Mutations in a minibinder designed against an Alteribacter GAF domain-containing protein

The target was a GAF domain-containing protein from Alteribacter.

Target sequence: MNKSDLLDELRMEVGLAYDYARDLDDFIGRVGRALFEGAWRNVTISIYLVEDETRIIPVHFFGNVMSLGNSGGFGEGWLKVCSRARPVVLKREKNQTILLPVREGGKVRHILSMQISSNVYVLTEQDLFFVEELVSFIEAKGKLL

Starting binder sequence: MKKLIYKLEAESQPDENGEIKKVEVNAYLDEDNGFWKAEVKYEGEEEIGIIIAPEITIEFVREMLELTNVKRVI

Here is the predicted structure of the unmutated complex.
Amino acid sequence: MNKSDLLDELRMEVGLAYDYARDLDDFIGRVGRALFEGAWRNVTISIYLVEDETRIIPVHFFGNVMSLGNSGGFGEGWLKVCSRARPVVLKREKNQTILLPVREGGKVRHILSMQISSNVYVLTEQDLFFVEELVSFIEAKGKLL
Amino acid sequence: MKKLIYKLEAESQPDENGEIKKVEVNAYLDEDNGFWKAEVKYEGEEEIGIIIAPEITIEFVREMLELTNVKRVI
């Protein structure tokens, strides 16, 4: 499946998540489930709520427990940076993580973390283009709630 | 194509054994797509860590990797 087709499919899934969501937190959880069940097989999805610009609270998890909280071998500082940054790809020790900061009202309110083994799929700069487009769509839908 | 923007020498946070490792970061801008790539090498490790992002400033890397004693070499 090429990236354009995958992006269109995930945009459709995000639209469905919006249609059924009761509020922003519910919407983000539904987005996380759609990403976990989507075409990206064997991923782990972790979603964090960002409070007070620095407090980061895990709120959703889909996948393997052994991968929970692992930033691809870089420690925990990456969550703090993502609360203020654009999407990031981290690769270390066969672990690959895409971090998706999602904004509401100009502030990052959620961070979606997608972890995938390099044995399954190798992340590149092209994937970062893909995730930026997806995050823009998620933010646009979230704004309507 | 790929343009080196900076190189850092720094130290990691103590690991589980209290060891502090030297860390080298080389940050590049890919002029073809506008994304940055940083190569992160920890002392004693053969594998190089990679960060890919729309922008990777020194402050970004310092905070992300929780580096101390940061010195820009290039």
């Amino acid at each position: 499946m090429n990236k354009s087709d995958l992006l269109d499919e995930l945009r459709m899934e995000v639209g469905l998540a919006y249609d059924y969501a009761r509020d922003l937190d519910d919407f983000i959880g539904r987005v996380g489930r759609a990403l976990f069940e989507g075409a990206w097989r064997n991923v782990t999805i972790s979603i964090y709520l960002v409070e007070d610009e620095t407090r980061i609270i895990p709120v959703h998890f889909f996948g393997n427990v052994m991968s929970l909280g692992n930033s691809g071998g870089f420690g925990e500082g990456w969550l703090k940076v993502c609360s203020r940054a654009r999407p990031v790809v981290l690769k270390r020790e066969k672990n690959q993580t895409i971090l998706l900061p999602v904004r509401e009202g100009g502030k990052v309110r959620h961070i979606l973390s997608m972890q995938i083994s390099s044995n399954v799929y190798v992340l590149t700069e092209q994937d970062l283009f893909f995730v930026e487009e997806l995050v823009s769509f998620i933010e646009a839908k979230g704004k309507l709630l | 194509m790929k343009k080196l923007i900076y190189k850092l020498e720094a130290e990691s946070q103590p690991d589980e054994n209290g060891e502090i490792k030297k860390v080298e970061v080389n940050a590049y801008l890919d002029e073809d797509n506008g994304f940055w790539k940083a190569e992160v090498k920890y002392e004693g490790e053969e594998e190089i860590g990679i960060i890919i992002a729309p922008e990777i400033t020194i402050e970004f890397v310092r905070e992300m990797l929780e580096l101390t004693n940061v010195k820009r070499v290039i």

All structures and binding outcomes reported here were predicted computationally, and none was measured.

In round 1, the binder mutations Gly49Glu/Ala53Leu ranked far worse than the starting sequence. Both lay in the binder's fourth strand, where Gly49 had grazed target Phe74, Lys91 and Arg92, and Ala53 had rested on target Val88. The variant had no reliable pose. Added bulk may have crowded this strand, but the two effects could not be separated.

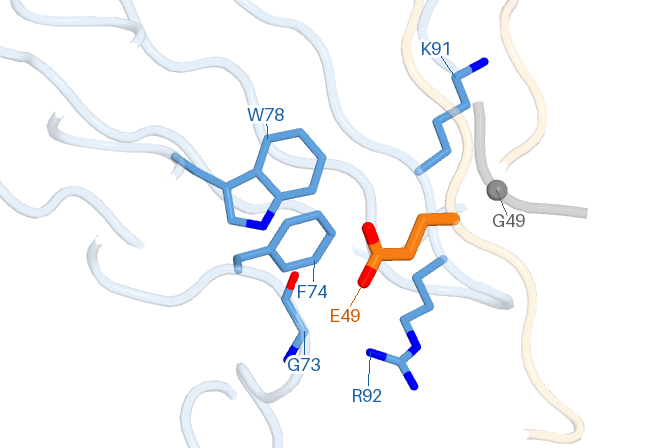
Gly49Glu near target Phe74, Lys91 and Arg92, with the old side chain gray, the new one orange and target residues blue. Throughout, dashed lines are the polar contacts of just the one model drawn; the discussion ignores those that don't recur across predictions.

Round 2 introduced Glu19Ile/Gly44Leu and left the ranking essentially unchanged. Neither loop position made a lasting contact with the target before or after mutation, so the new hydrophobic side chains apparently had nothing to bury against. The parent sequence was kept.

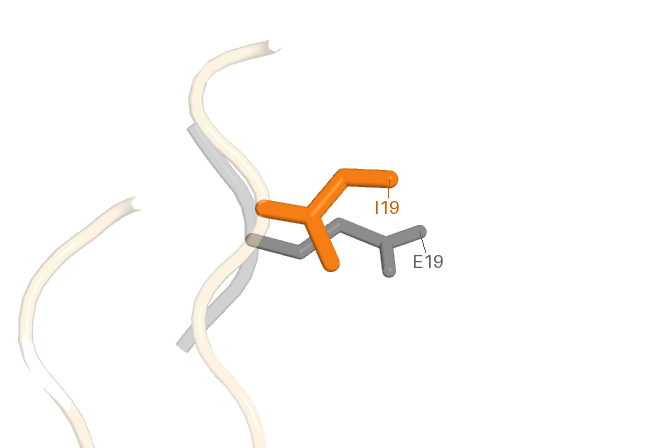
Glu19Ile, with no target residue near enough to be drawn.

Phe35Tyr/Pro54Leu, in round 3, ranked far worse. Binder Phe35, in the third strand, had lain against Glu125, Leu128 and Phe129 of a target helix, and the loop residue Pro54 against target Arg86. No dependable complex was predicted. Either a hydroxyl on a partly hydrophobic surface or the loss of proline's rigidity could have contributed.

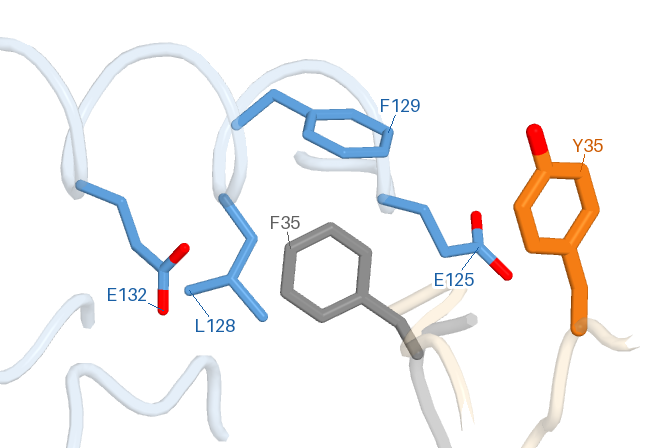
Phe35Tyr laid onto the parent's pose, with target Glu125, Leu128, Phe129 and Glu132.

In round 4, Ile52Val/Met64Ser ranked about level with the parent sequence and was not adopted. Binder Ile52 had formed a backbone hydrogen bond with target Val89 and contacted Val89, Thr124, Glu125 and Leu128, whereas Val52 reached only Leu128. In the binder's helix, Met64 had covered target Trp78, Val81, Val88 and Leu90, while Ser64 hydrogen-bonded to Arg86 and the Arg84 backbone. The pose was different, so the tie did not show that the original packing was dispensable.

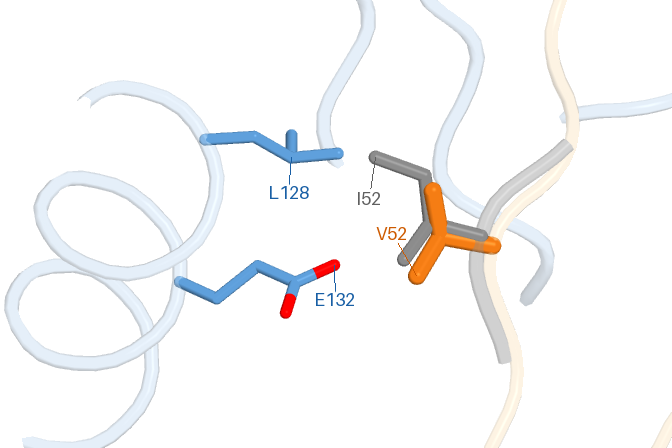
Ile52Val with target Leu128 and Glu132, the old binder laid onto the new pose.

The round 5 pair, Ile51Val/Phe60His, ranked far worse. Ile51 in the binder's fourth strand had touched target Leu90, and Phe60 in its helix had sat on target Val81 and Val88. The variant could not be placed with confidence. A shorter side chain and a more polar ring both plausibly weakened this hydrophobic patch.

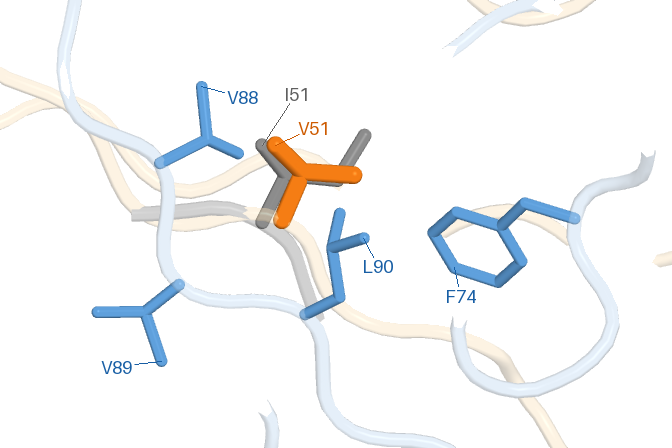
Ile51Val with target Phe74, Val88, Val89 and Leu90.

Round 6 tested Val40Met/Glu63Gln, which also ranked far worse. Binder Val40, in the third strand, had contacted target Phe74, and the helical Glu63 had formed a salt bridge with target Arg84. Glutamine keeps the size of glutamate without its charge, and methionine needs more room than valine. Either might explain the absence of a reliable pose.

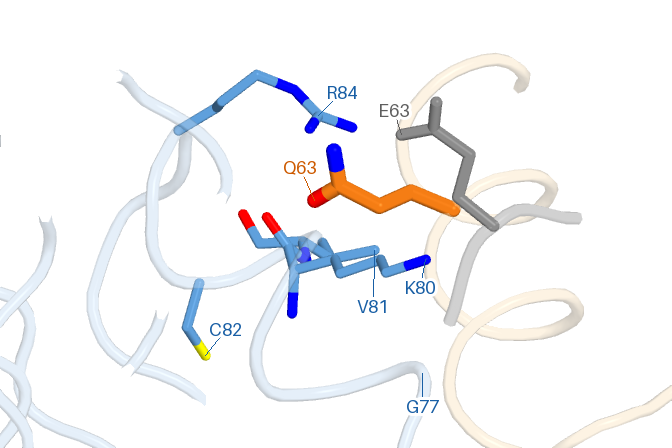
Glu63Gln laid onto the parent's pose, with target Lys80, Val81 and Arg84.

With Tyr42Leu/Glu66Lys in round 7, the binder ranked worse. Its strand residue Tyr42 had leaned on target Arg92, and its helix residue Glu66 on target Gly77. The variant took a different pose in which neither replacement held a contact. Losing an aromatic partner for arginine, or reversing a charge near the target's basic residues, may have disfavored the original arrangement.

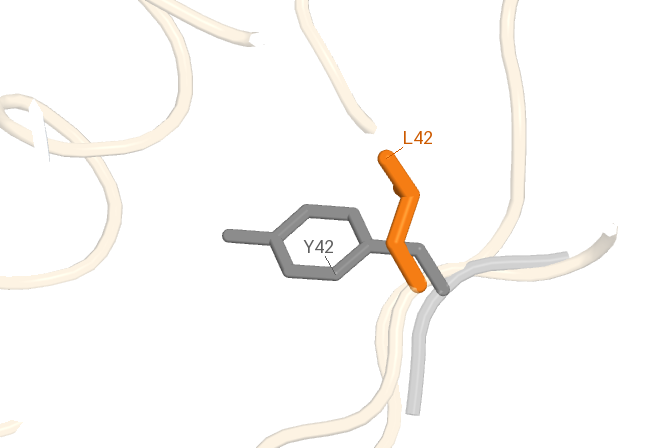
Tyr42Leu, the old binder laid onto the new pose, with no target residue near enough to be drawn.

Phe35Gly/Ile52Thr ranked worse in round 8. Binder Phe35 and Ile52 had both rested on target Glu125 and Leu128, with Ile52 also pairing with the Val89 backbone. The mutations removed one side chain and made the other smaller and polar, probably leaving this shared surface poorly covered. The resulting pose was uncertain.

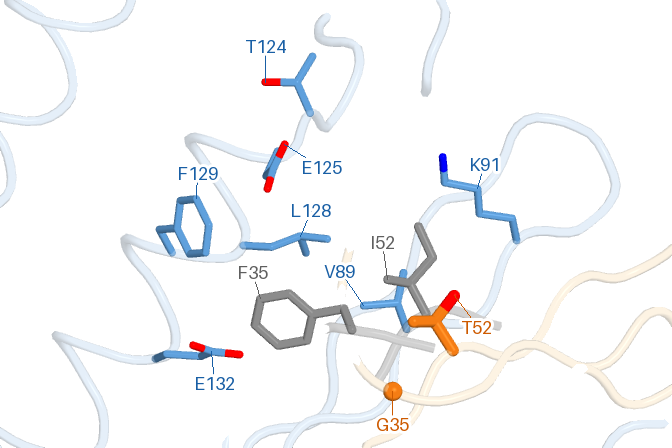
Phe35Gly and Ile52Thr with target Val89, Glu125, Leu128 and Phe129.

In round 9, Gly49Asp/Glu63Lys ranked worse than the parent sequence. No trustworthy pose showed what Asp49 did where glycine had skimmed target Phe74, Lys91 and Arg92. Binder Lys63 put a positive charge where glutamate had paired with target Arg84, making repulsion a plausible, though not isolated, cause.

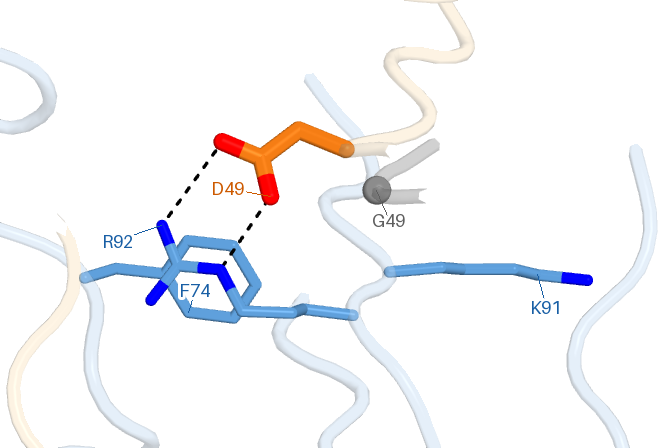
Gly49Asp with target Phe74, Lys91 and Arg92.

Round 10 combined Val40Met/Ile52Lys, and the variant ranked far worse. The mutations altered the binder's contact with target Phe74 and put a charge where Ile52 had nestled against target Val89 and Leu128. No convincing pose emerged. Burying lysine could have been costly despite the nearby target Glu125, but Val40Met had also been part of the loss in round 6.

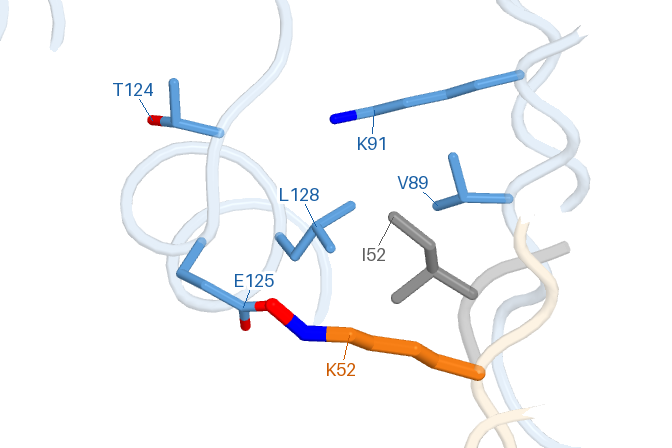
Ile52Lys with target Val89, Lys91, Thr124, Glu125 and Leu128.

Lys37Ser/Leu65Ile, in round 11, ranked far better and became the parent sequence. Binder Lys37, in the third strand, had formed a salt bridge with target Glu125, and the helical Leu65 had contacted target Phe74. Neither replacement kept a stable target contact. The pose shifted, and binder Glu47 gained a salt bridge with target Arg92 while losing its hydrogen bond to the Glu93 backbone and lying near that residue's like charge. Binder Tyr42 left target Arg92, and binder Met64 left target Leu90. These contacts did not readily explain the gain, which may have come from how the binder settled as a whole.

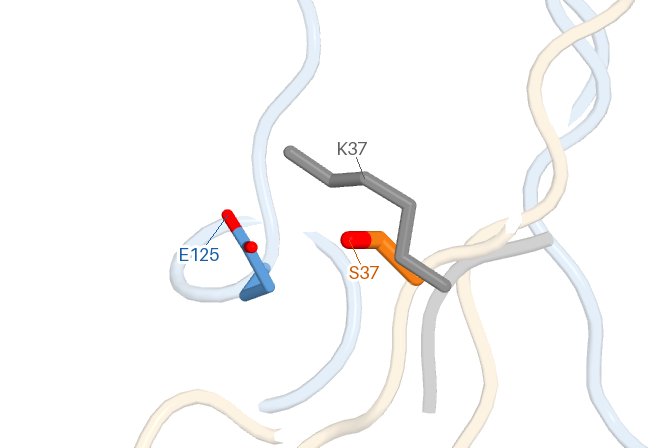
Lys37Ser with target Glu125.

Made on this new parent, Glu45Leu/Ile52Lys ranked far worse in round 12. Binder Glu45, in a loop, had formed a salt bridge with target Arg92, which leucine could not do. Lysine again replaced Ile52, which had been lying against target Val89, Thr124 and Glu125, and again no reliable pose was found. The repetition pointed toward Lys52 without isolating it.

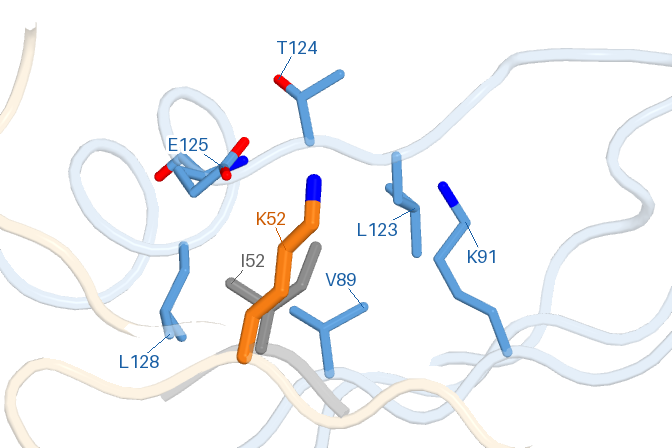
Ile52Lys laid onto the parent's pose, with target Val89, Thr124, Glu125 and Leu128.

In round 13, Gly49Glu/Lys71Asp ranked better and was carried forward as the parent sequence. Binder Gly49 had only brushed target Lys91, whereas Glu49 formed a salt bridge with target Arg92, taking over from binder Glu47. In the binder's helix, Lys71 had made no lasting contact, but Asp71 hydrogen-bonded to the backbone of target Gly75, Glu76, Gly77 and Trp78. These residues lay at the start of a target helix, where free backbone amides typically suit a carboxylate cap.

Binder Glu47 also regained its hydrogen bond to the target Glu93 backbone, binder Asn33 gained one to target Glu125, and binder Ile51 met target Val88. Either mutation could have driven the improvement. Gly49Glu had been part of the loss in round 1, which therefore probably reflected Ala53Leu or the earlier background.

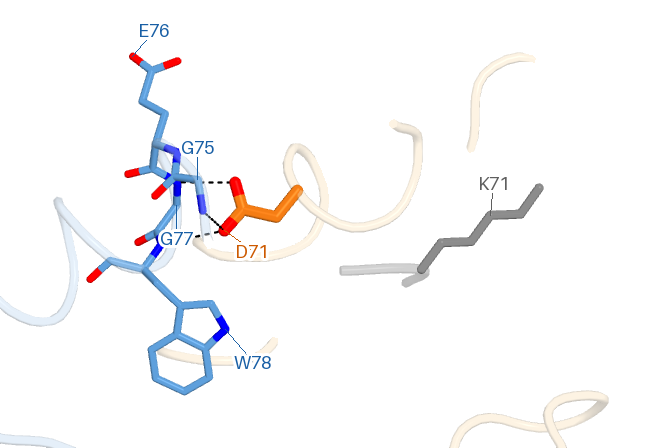
Lys71Asp with target Gly75, Glu76, Gly77 and Trp78, the old binder laid onto the new pose.

Round 14 brought Phe35Trp/Pro54Leu, which ranked far worse. In the parent, binder Phe35 lay on target Leu128, Phe129 and Glu132, and binder Pro54 on target Pro87. The variant lacked a dependable pose. Tryptophan may have fitted poorly, but Pro54Leu was shared with round 3 and could have accounted for both losses.

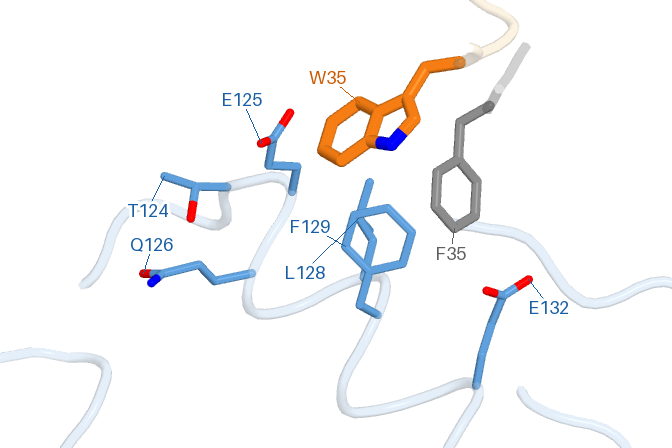
Phe35Trp laid onto the parent's pose, with target Leu128, Phe129 and Glu132.

Phe35Ala/Ala53Phe likewise ranked far worse in round 15. Binder Ala35 lost the ring's contacts with target Leu128, Phe129 and Glu132. Where Ala53 had grazed target Pro87, Phe53 pressed against it and made a backbone hydrogen bond with target Arg86. The pose shifted, breaking the backbone pairing of binder Ile50 with target Lys91 and the hydrogen bond from binder Glu47 to target Glu93. New contacts, including binder Ile48 on target Leu90, apparently did not compensate.

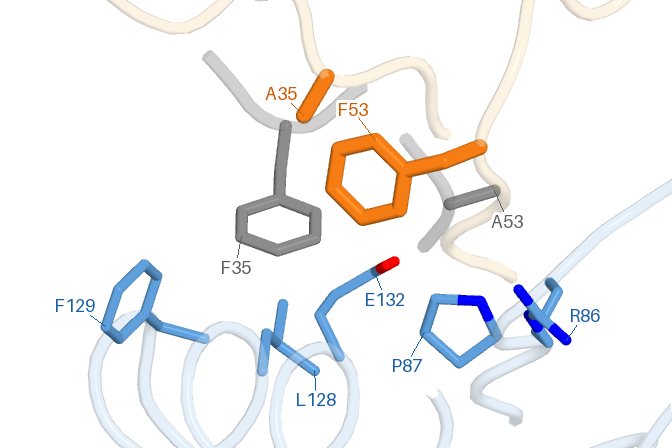
Phe35Ala and Ala53Phe with target Arg86, Pro87, Leu128, Phe129 and Glu132.

In round 16, Ile52Phe/Glu63Ser ranked worse. Binder Phe52 kept the backbone bond to target Val89 and the packing on Val89 and Lys91, and extended to Thr124, Glu125 and Leu128. Binder Ser63, however, offered only a hydrogen bond to target Arg84 in place of salt bridges with Arg84 and Arg86. Binder Asn33 also lost its hydrogen bond to target Glu125, which now lay close to the like charge of binder Asp30. The poorer electrostatics may have outweighed the broader packing.

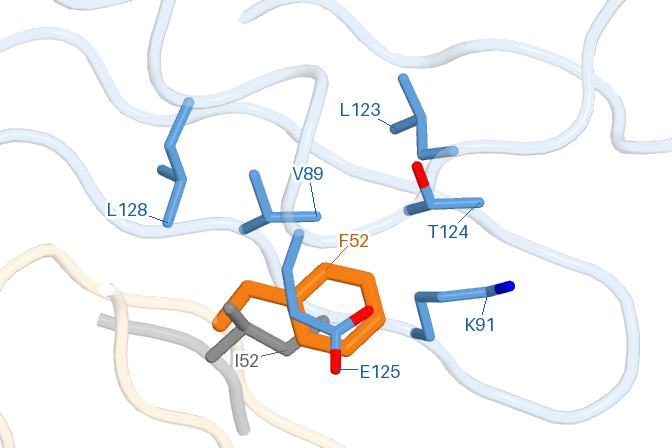
Ile52Phe with target Val89, Lys91, Thr124, Glu125 and Leu128.

The round 17 variant, Pro54Gln/Glu63Lys, ranked far worse. Binder Gln54 contacted target Glu132 instead of Pro87. Binder Lys63 gave up the salt bridges with target Arg84 and Arg86 and only skimmed Val81, while binder Phe60 and Leu67 lost their contacts with Arg86 and Arg84, respectively. This was consistent with repulsion between lysine and the arginines, although losing the proline may also have mattered.

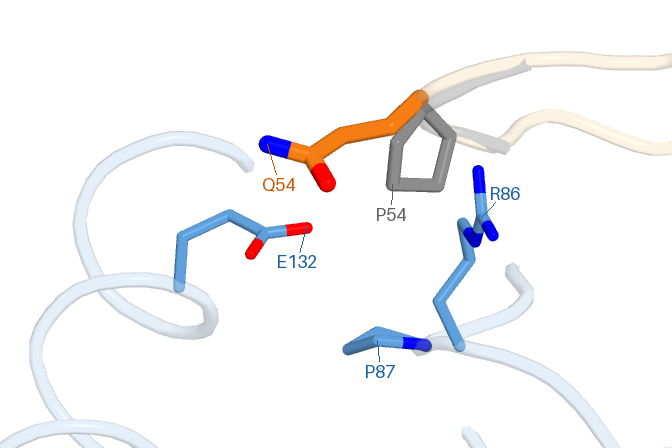
Pro54Gln with target Arg86, Pro87 and Glu132.

The best design was the round 13 sequence, carrying Lys37Ser/Gly49Glu/Leu65Ile/Lys71Asp. It ranked far better than the starting sequence, and its interface was predicted with confidence.

Final binder sequence: MKKLIYKLEAESQPDENGEIKKVEVNAYLDEDNGFWSAEVKYEGEEEIEIIIAPEITIEFVREMIELTNVDRVI

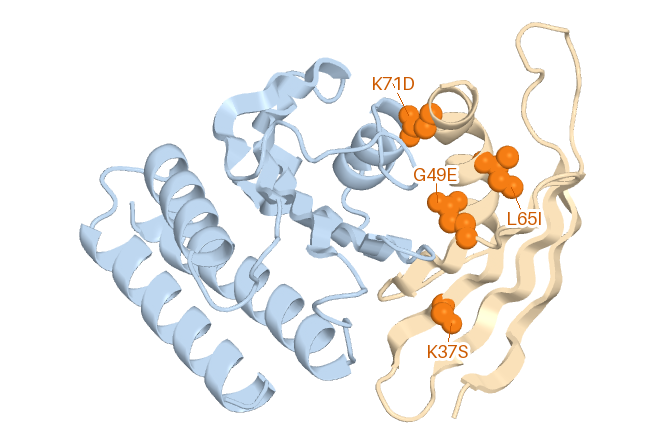
The final complex, with the target pale blue, the binder pale orange and the side chains that differ from the start as orange spheres.

Overall, the predictions favored a binder that paired its fourth strand with the target, through backbone hydrogen bonds from Ile50 to target Lys91 and from Ile52 to target Val89. Hydrophobic side chains flanked this pairing. Binder Phe35 covered target Leu128 and Phe129, binder Ile51 and Met64 met target Trp78, and binder Phe60 and Leu67 met target Val81. Acidic side chains suited the surrounding sites: binder Glu63 against target Arg84 and Arg86, Glu49 against target Arg92, and Asp71 at the start of the helix containing target Trp78. The salt bridge from binder Lys37 to target Glu125 was not needed.

The predictions disfavored variants that replaced binder Phe35 or Pro54, removed or reversed the charge at 63, enlarged Ala53, or placed methionine at 40 or lysine at 52. Because mutations were always made in pairs, these preferences remained inferences. The modelled target was best matched by an intact strand pairing, closely fitted hydrophobic side chains beside it, and carboxylates facing its arginines and exposed backbone amides.